The target is holo-[acyl-carrier-protein] synthase from Gammaproteobacteria, the enzyme that attaches a phosphopantetheine arm to acyl carrier protein.

Target sequence: MIVGLGNDLIRVSRIERVLARHGQRFIDRLLTDEERATLPAGARRANRMAKSFAAKEALVKALGCGFRDIDHRDCGVGRSEIGAPSLRFSPAVQALLRQRGISRTHLALTDDGDWVLATVILERD

The starting design is a 90-residue minibinder: MKKLKKEFKNPEDRKLAKDLLNRLYVIGLLATSDGILTEEEMEKVLEKIFNRLVEDYGGSAKKAFEEDFKDVSDEEDPLEIIKNVLKEIN

The two are predicted to dock like this:
Amino acid sequence: MIVGLGNDLIRVSRIERVLARHGQRFIDRLLTDEERATLPAGARRANRMAKSFAAKEALVKALGCGFRDIDHRDCGVGRSEIGAPSLRFSPAVQALLRQRGISRTHLALTDDGDWVLATVILERD
Amino acid sequence: MKKLKKEFKNPEDRKLAKDLLNRLYVIGLLATSDGILTEEEMEKVLEKIFNRLVEDYGGSAKKAFEEDFKDVSDEEDPLEIIKNVLKEIN
Repeated sequence: MIVGLGNDLIRVSRIERVLARHGQRFIDRLLTDEERATLPAGARRANRMAKSFAAKEALVKALGCGFRDIDHRDCGVGRSEIGAPSLRFSPAVQALLRQRGISRTHLALTDDGDWVLATVILERD
Repeated sequence: MKKLKKEFKNPEDRKLAKDLLNRLYVIGLLATSDGILTEEEMEKVLEKIFNRLVEDYGGSAKKAFEEDFKDVSDEEDPLEIIKNVLKEIN
């Protein structure tokens, strides 16, 4: 049973500007250690960070009212066994999702030109 | 983060306050790069939100979080929280 749905849309150029202005400070506040370890150099960096940001905001929206205080570093974007984008969670967030009875999370990412869209679905058994 | 330990002695409340402020900080960095506010204004906004959590809720971050979202419609986002507090400062 679907119990949450969220999306977020962001321009890669917006992420480029915040990287230019704030640099490593922004990276350190947004990305998990795992995400930082796989962050590409150069031109692809902003796109990867835009996808991470959008996914985390979509997750927060999917969780809904009364639970919107997840730190951006408490979840990360990784890949499933089949190579699809997936959310990874800190132990604290895993416990919180379990407490809410959320058994599955789904992440879809797409980009077109400067735009990135993330969609998150939360399921309860 | 020394002020968080001083004002929020309960570790659970401290984590909730930290998580909210960190999330707002990321949104604030985007807002400064968009020209919505200066970096100095962002720091003042975050300080005011921190002080409100302490003063209004006796250091109970959970209660403050619930009250903030109770008064916010399902459509309000973190950027609007920042903008509203900025109006109070200005």

The target's site spans helices and loops. It mixes hydrophobic residues (V18, F26, F53, F67) with arginines (R14, R17, R21, R25, R29) and an acidic stretch (D69, D71, D74). All structures and effects described here come from computation, not from experiment.

## Mutant 1

Q: What do R23Q, Y25D and D34N do to the starting design?

A: Predicted binding is greatly reduced, so the start remains the baseline. The original side chains form salt bridges with target E57, R14 and R17 and a hydrogen bond with target R25. Disrupting these may explain the loss, but the mutant cannot be placed reliably.

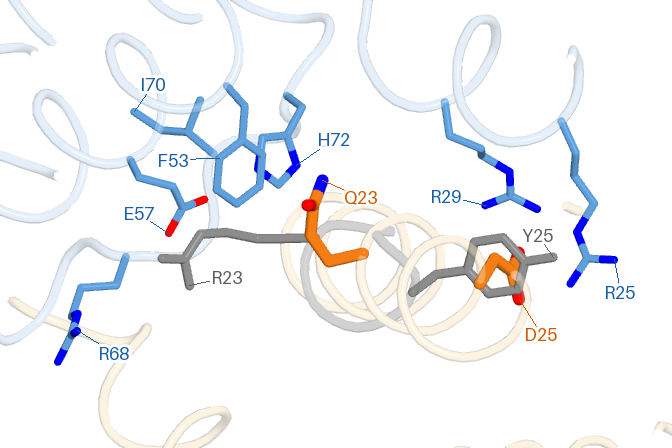
R23Q and Y25D laid onto the earlier pose, with old side chains gray, new ones orange and target residues, including R25, R29 and E57, blue. Throughout, dashed lines are the polar contacts of just the one model drawn; the description keeps to bonds found in a majority of the models.

## Mutant 2

Q: How do L30F and D34E fare?

A: The predicted effect is positive, and this becomes the baseline. Binder F30 keeps leucine's contacts with target R14, V18 and F53 and adds I10, I15 and F26, plausibly filling the hydrophobic patch more fully. Binder E34 retains the salt bridge to target R14 but not R17. Neither mutation is tested alone here.

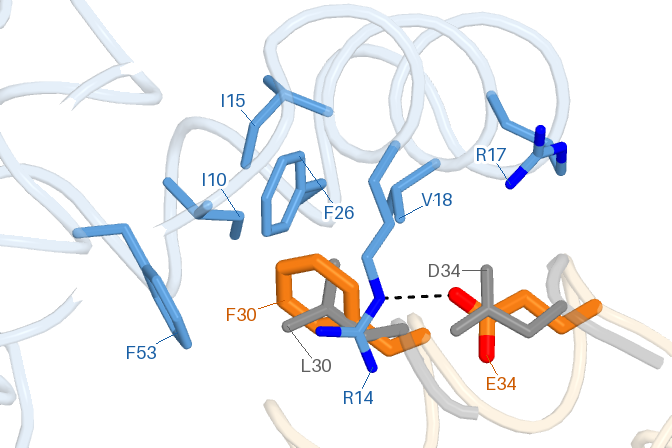
L30F and D34E with target R14, R17, F26 and F53.

## Mutant 3

Q: What follows from V26E?

A: A large predicted loss follows, and valine stays. Binder V26 rests against target R29 and H72. No dependable structure emerges for the mutant, but burying a charge here may cost more than the nearby arginine repays.

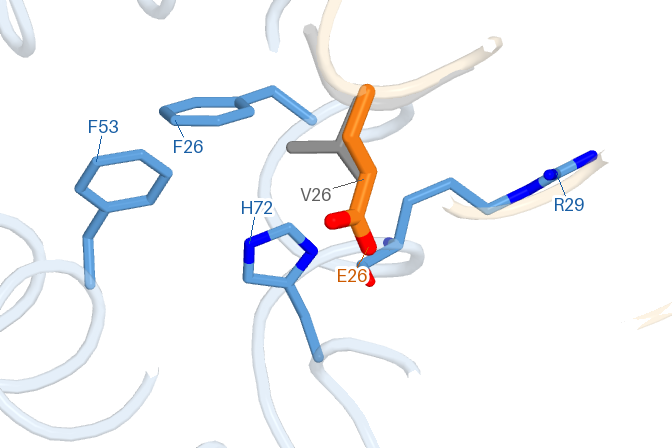
V26E laid onto the earlier pose, near target F26, R29, F53 and H72.

## Mutant 4

Q: What about S33T?

A: Predicted binding is improved, and T33 joins the baseline. Like serine, it touches target V18 and R21, but it also reaches R17 and hydrogen-bonds to H22. The extra methyl group probably gives a snugger fit while preserving the hydroxyl.

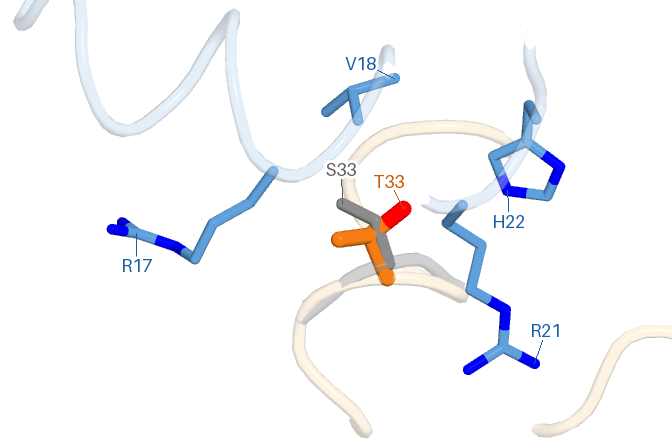
S33T with target R17, V18, R21 and H22.

## Mutant 5

Q: How do F30I, F65Y and I81V compare with the baseline?

A: This mutant is predicted to bind worse and is dropped. Binder I30 no longer reaches target I10, I15 or F26, while Y65 and V81 both lose contact with target F67. Thinner hydrophobic contact in either area could be responsible.

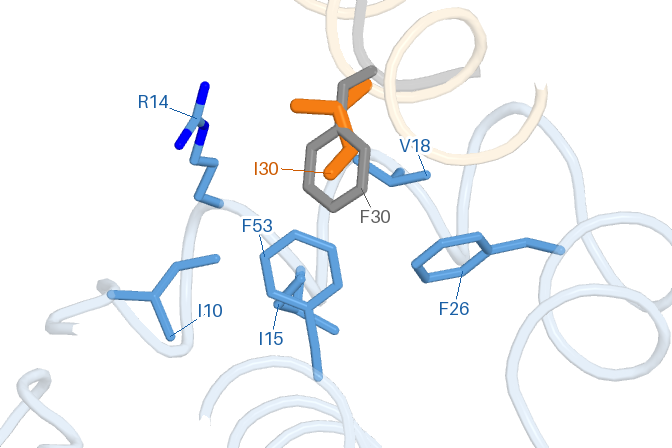
F30I with target I10, I15, F26 and F53.

## Mutant 6

Q: What happens with E34D and E47D?

A: Predicted binding is essentially unchanged, and the baseline stands. Either acid at binder position 34 pairs with target R14, and position 47 makes no lasting contact. This hints that L30F drives the gain in mutant 2.

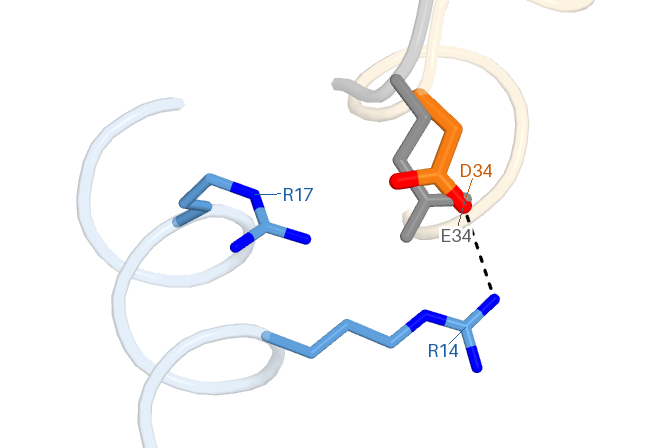
E34D with target R14 and R17.

## Mutant 7

Q: What is the effect of N22Y, F30L and T32E?

A: The predicted effect is strongly negative, so none is kept. In the baseline, binder N22 hydrogen-bonds to target R29 and D71, and binder T32 to target H22. Larger replacements may disrupt these bonds, though without a trustworthy model the cause stays open.

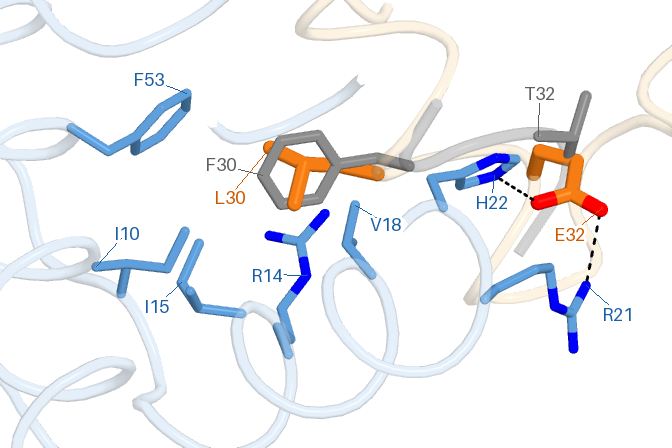
F30L and T32E with target V18, R21, H22 and F53.

## Mutant 8

Q: Where do L20F, L29I and T32Q lead?

A: They lead to a predicted loss and are discarded. Binder positions 29 and 32 both give up hydrogen bonds to target H22, and a new backbone hydrogen bond between binder Q32 and target R21 apparently fails to compensate. Position 20 touches target F67 either way.

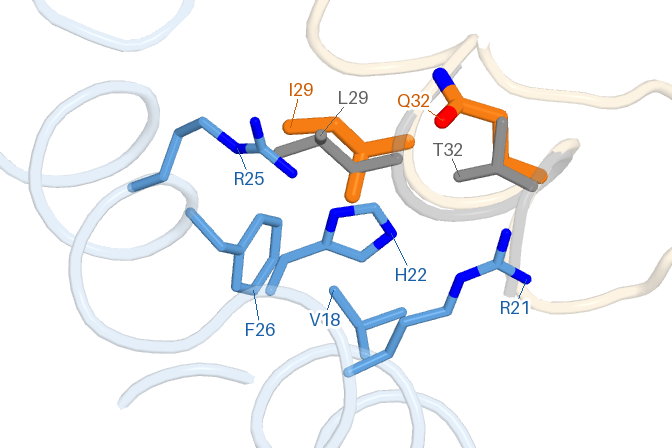
L29I and T32Q with target R21, H22 and F26.

## Mutant 9

Q: What does F30I do alone?

A: Predicted binding is reduced, so F30 stays. Isoleucine keeps target V18 and F53 but loses I10, R14, I15 and F26. Its smaller side chain, branched near the backbone, seems poorly shaped for this patch.

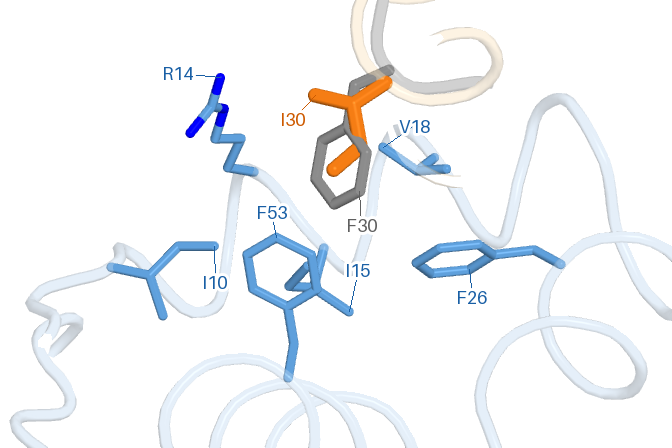
F30I with target R14, V18, F26 and F53.

## Mutant 10

Q: How does the design respond to D19Q and T33D?

A: It is predicted to bind far worse, and the baseline holds. D19Q removes a charge near target D71 and D74, while T33D puts one where threonine meets target V18 and H22. The latter may be the costly change, but the bound arrangement is too uncertain to tell.

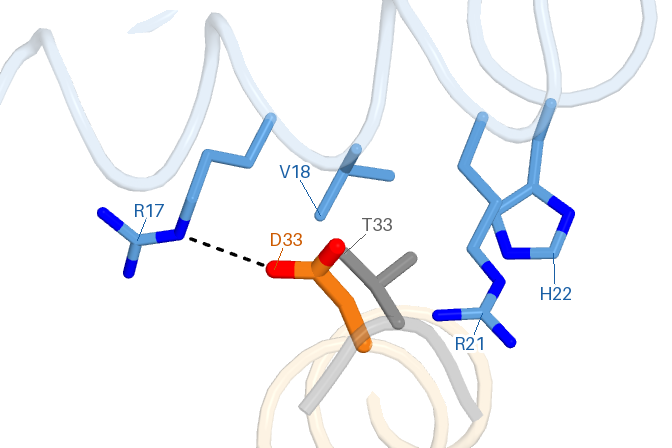
T33D with target R17, V18, R21 and H22.

## Mutant 11

Q: What comes of F65V and E76V?

A: The predicted effect is about neutral, and neither is adopted. Binder position 65 trades target F67 for R68, suggesting that its ring is dispensable. Position 76 has no stable target partner before or after.

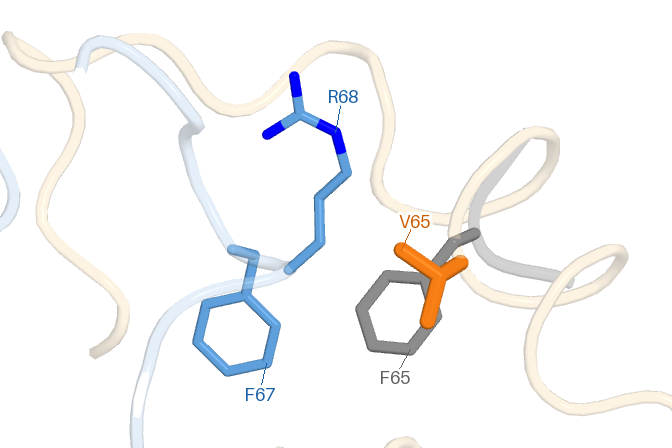
F65V with target F67 and R68.

## Mutant 12

Q: What does E7Y do in the binder's first helix?

A: Predicted binding stays about level, and E7 remains. Neither side chain engages the target. Elsewhere, binder R23 gains contacts with target I70 and D71, without evident benefit.

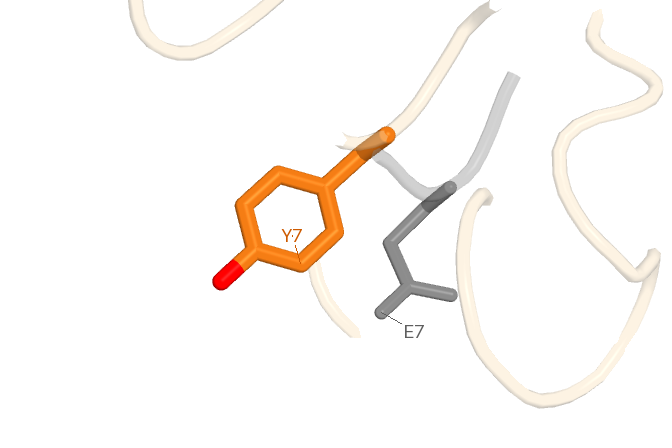
E7Y, with no target residue close enough to draw.

## Mutant 13

Q: How do D19S, F30L and P78L fare together?

A: They bring a large predicted gain and form the new baseline. Binder D19 sits near the like charges of target D71 and D74, whereas neutral S19 hydrogen-bonds to the backbone of target D69.

Binder L30 gives up target I10 and I15 but, unlike isoleucine, keeps F26. Position 78 loses target F67, and the salt bridge from binder R23 to target E57 disappears, as do the hydrogen bonds from binder L29 and T33 to target H22. Relief of repulsion at position 19 plausibly outweighs these losses, although no mutation is isolated.

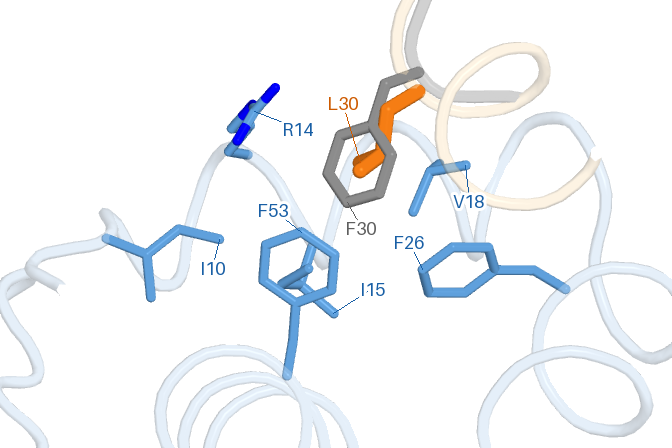
F30L with target I10, I15, V18, F26 and F53.

## Mutant 14

Q: What results from T33D, E34D and E75D?

A: Predicted binding is sharply reduced, and the mutant is set aside. Binder D33 forms salt bridges with target R17 and R21, but places its charge against V18. Position 34 still pairs with target R14, while position 75 loses its own bridge to that arginine and now lies near target D8 as well as E57. Poorly placed charge at 33 or 75 is a likely cause.

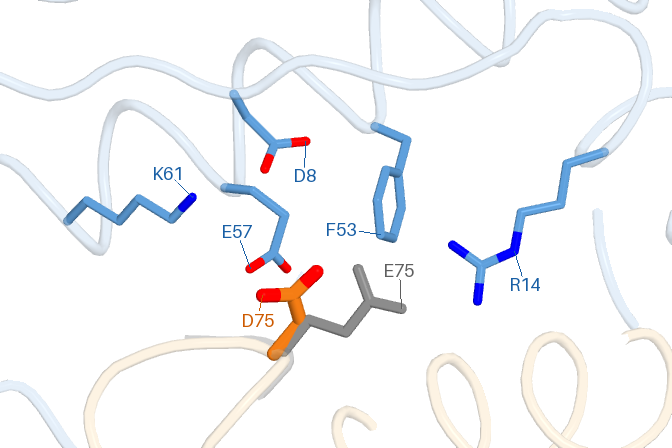
E75D with target D8, R14, F53 and E57.

## Mutant 15

Q: What does E7Y do on the current baseline?

A: Predicted binding is again about the same, and the mutation is not kept. Binder position 7 still lies away from the interface.

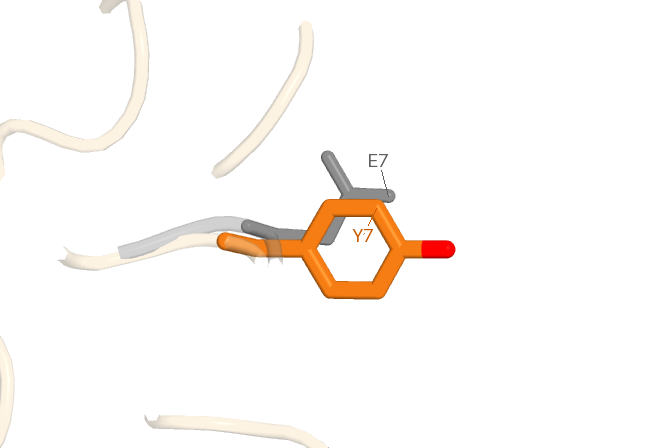
E7Y, with no target residue within drawing range.

## Mutant 16

Q: What is the effect of D71F in a binder loop?

A: There is no clear predicted gain or loss, so the baseline stays. Phenylalanine lies against target C65, which aspartate only grazes, but the added contact seems to count for little.

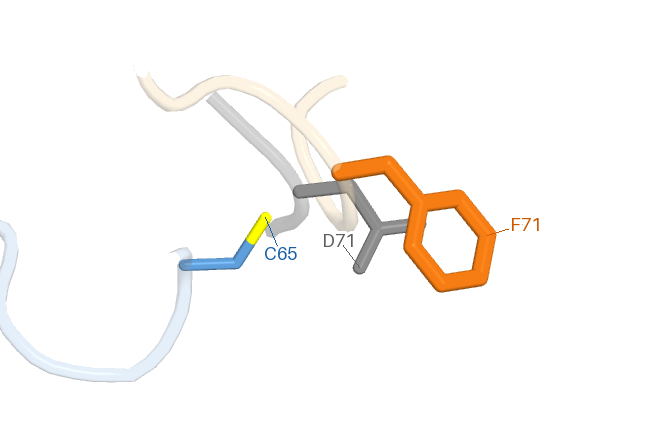
D71F with target C65.

## What this target wants

The best design is mutant 13, which is predicted to bind far better than the start. It carries D19S, S33T, D34E and P78L, with position 30 back at leucine.

Final sequence: MKKLKKEFKNPEDRKLAKSLLNRLYVIGLLATTEGILTEEEMEKVLEKIFNRLVEDYGGSAKKAFEEDFKDVSDEEDLLEIIKNVLKEIN

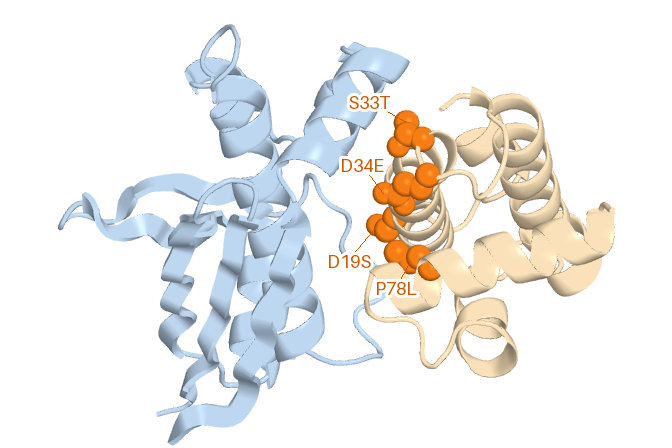
The final complex, with the target pale blue, the binder pale orange and side chains that differ from the start as orange spheres.

The predictions favor an interface carried by the binder's second helix, with hydrophobic V26, L29 and L30 covering the target's V18, F26 and F53 patch. Position 30 accommodates leucine or phenylalanine, and threonine is preferred to serine at 33. Around this core, the best model has small, neutral S19 facing the target's acidic loop and hydrogen bonds from N22, Y25 and T32. An acid at 34 and glutamate at 75 pair with target R14.

The predictions argue directly against glutamate at binder position 26 and isoleucine at 30. Less directly, through combined mutations, they discourage aspartate at 19, 33 or 75 and replacement of the hydrogen-bonding residues at 22, 25 and 32. The target's many arginines do not make acids welcome everywhere: the models favor keeping negative charge away from both the hydrophobic patch and the acidic loop.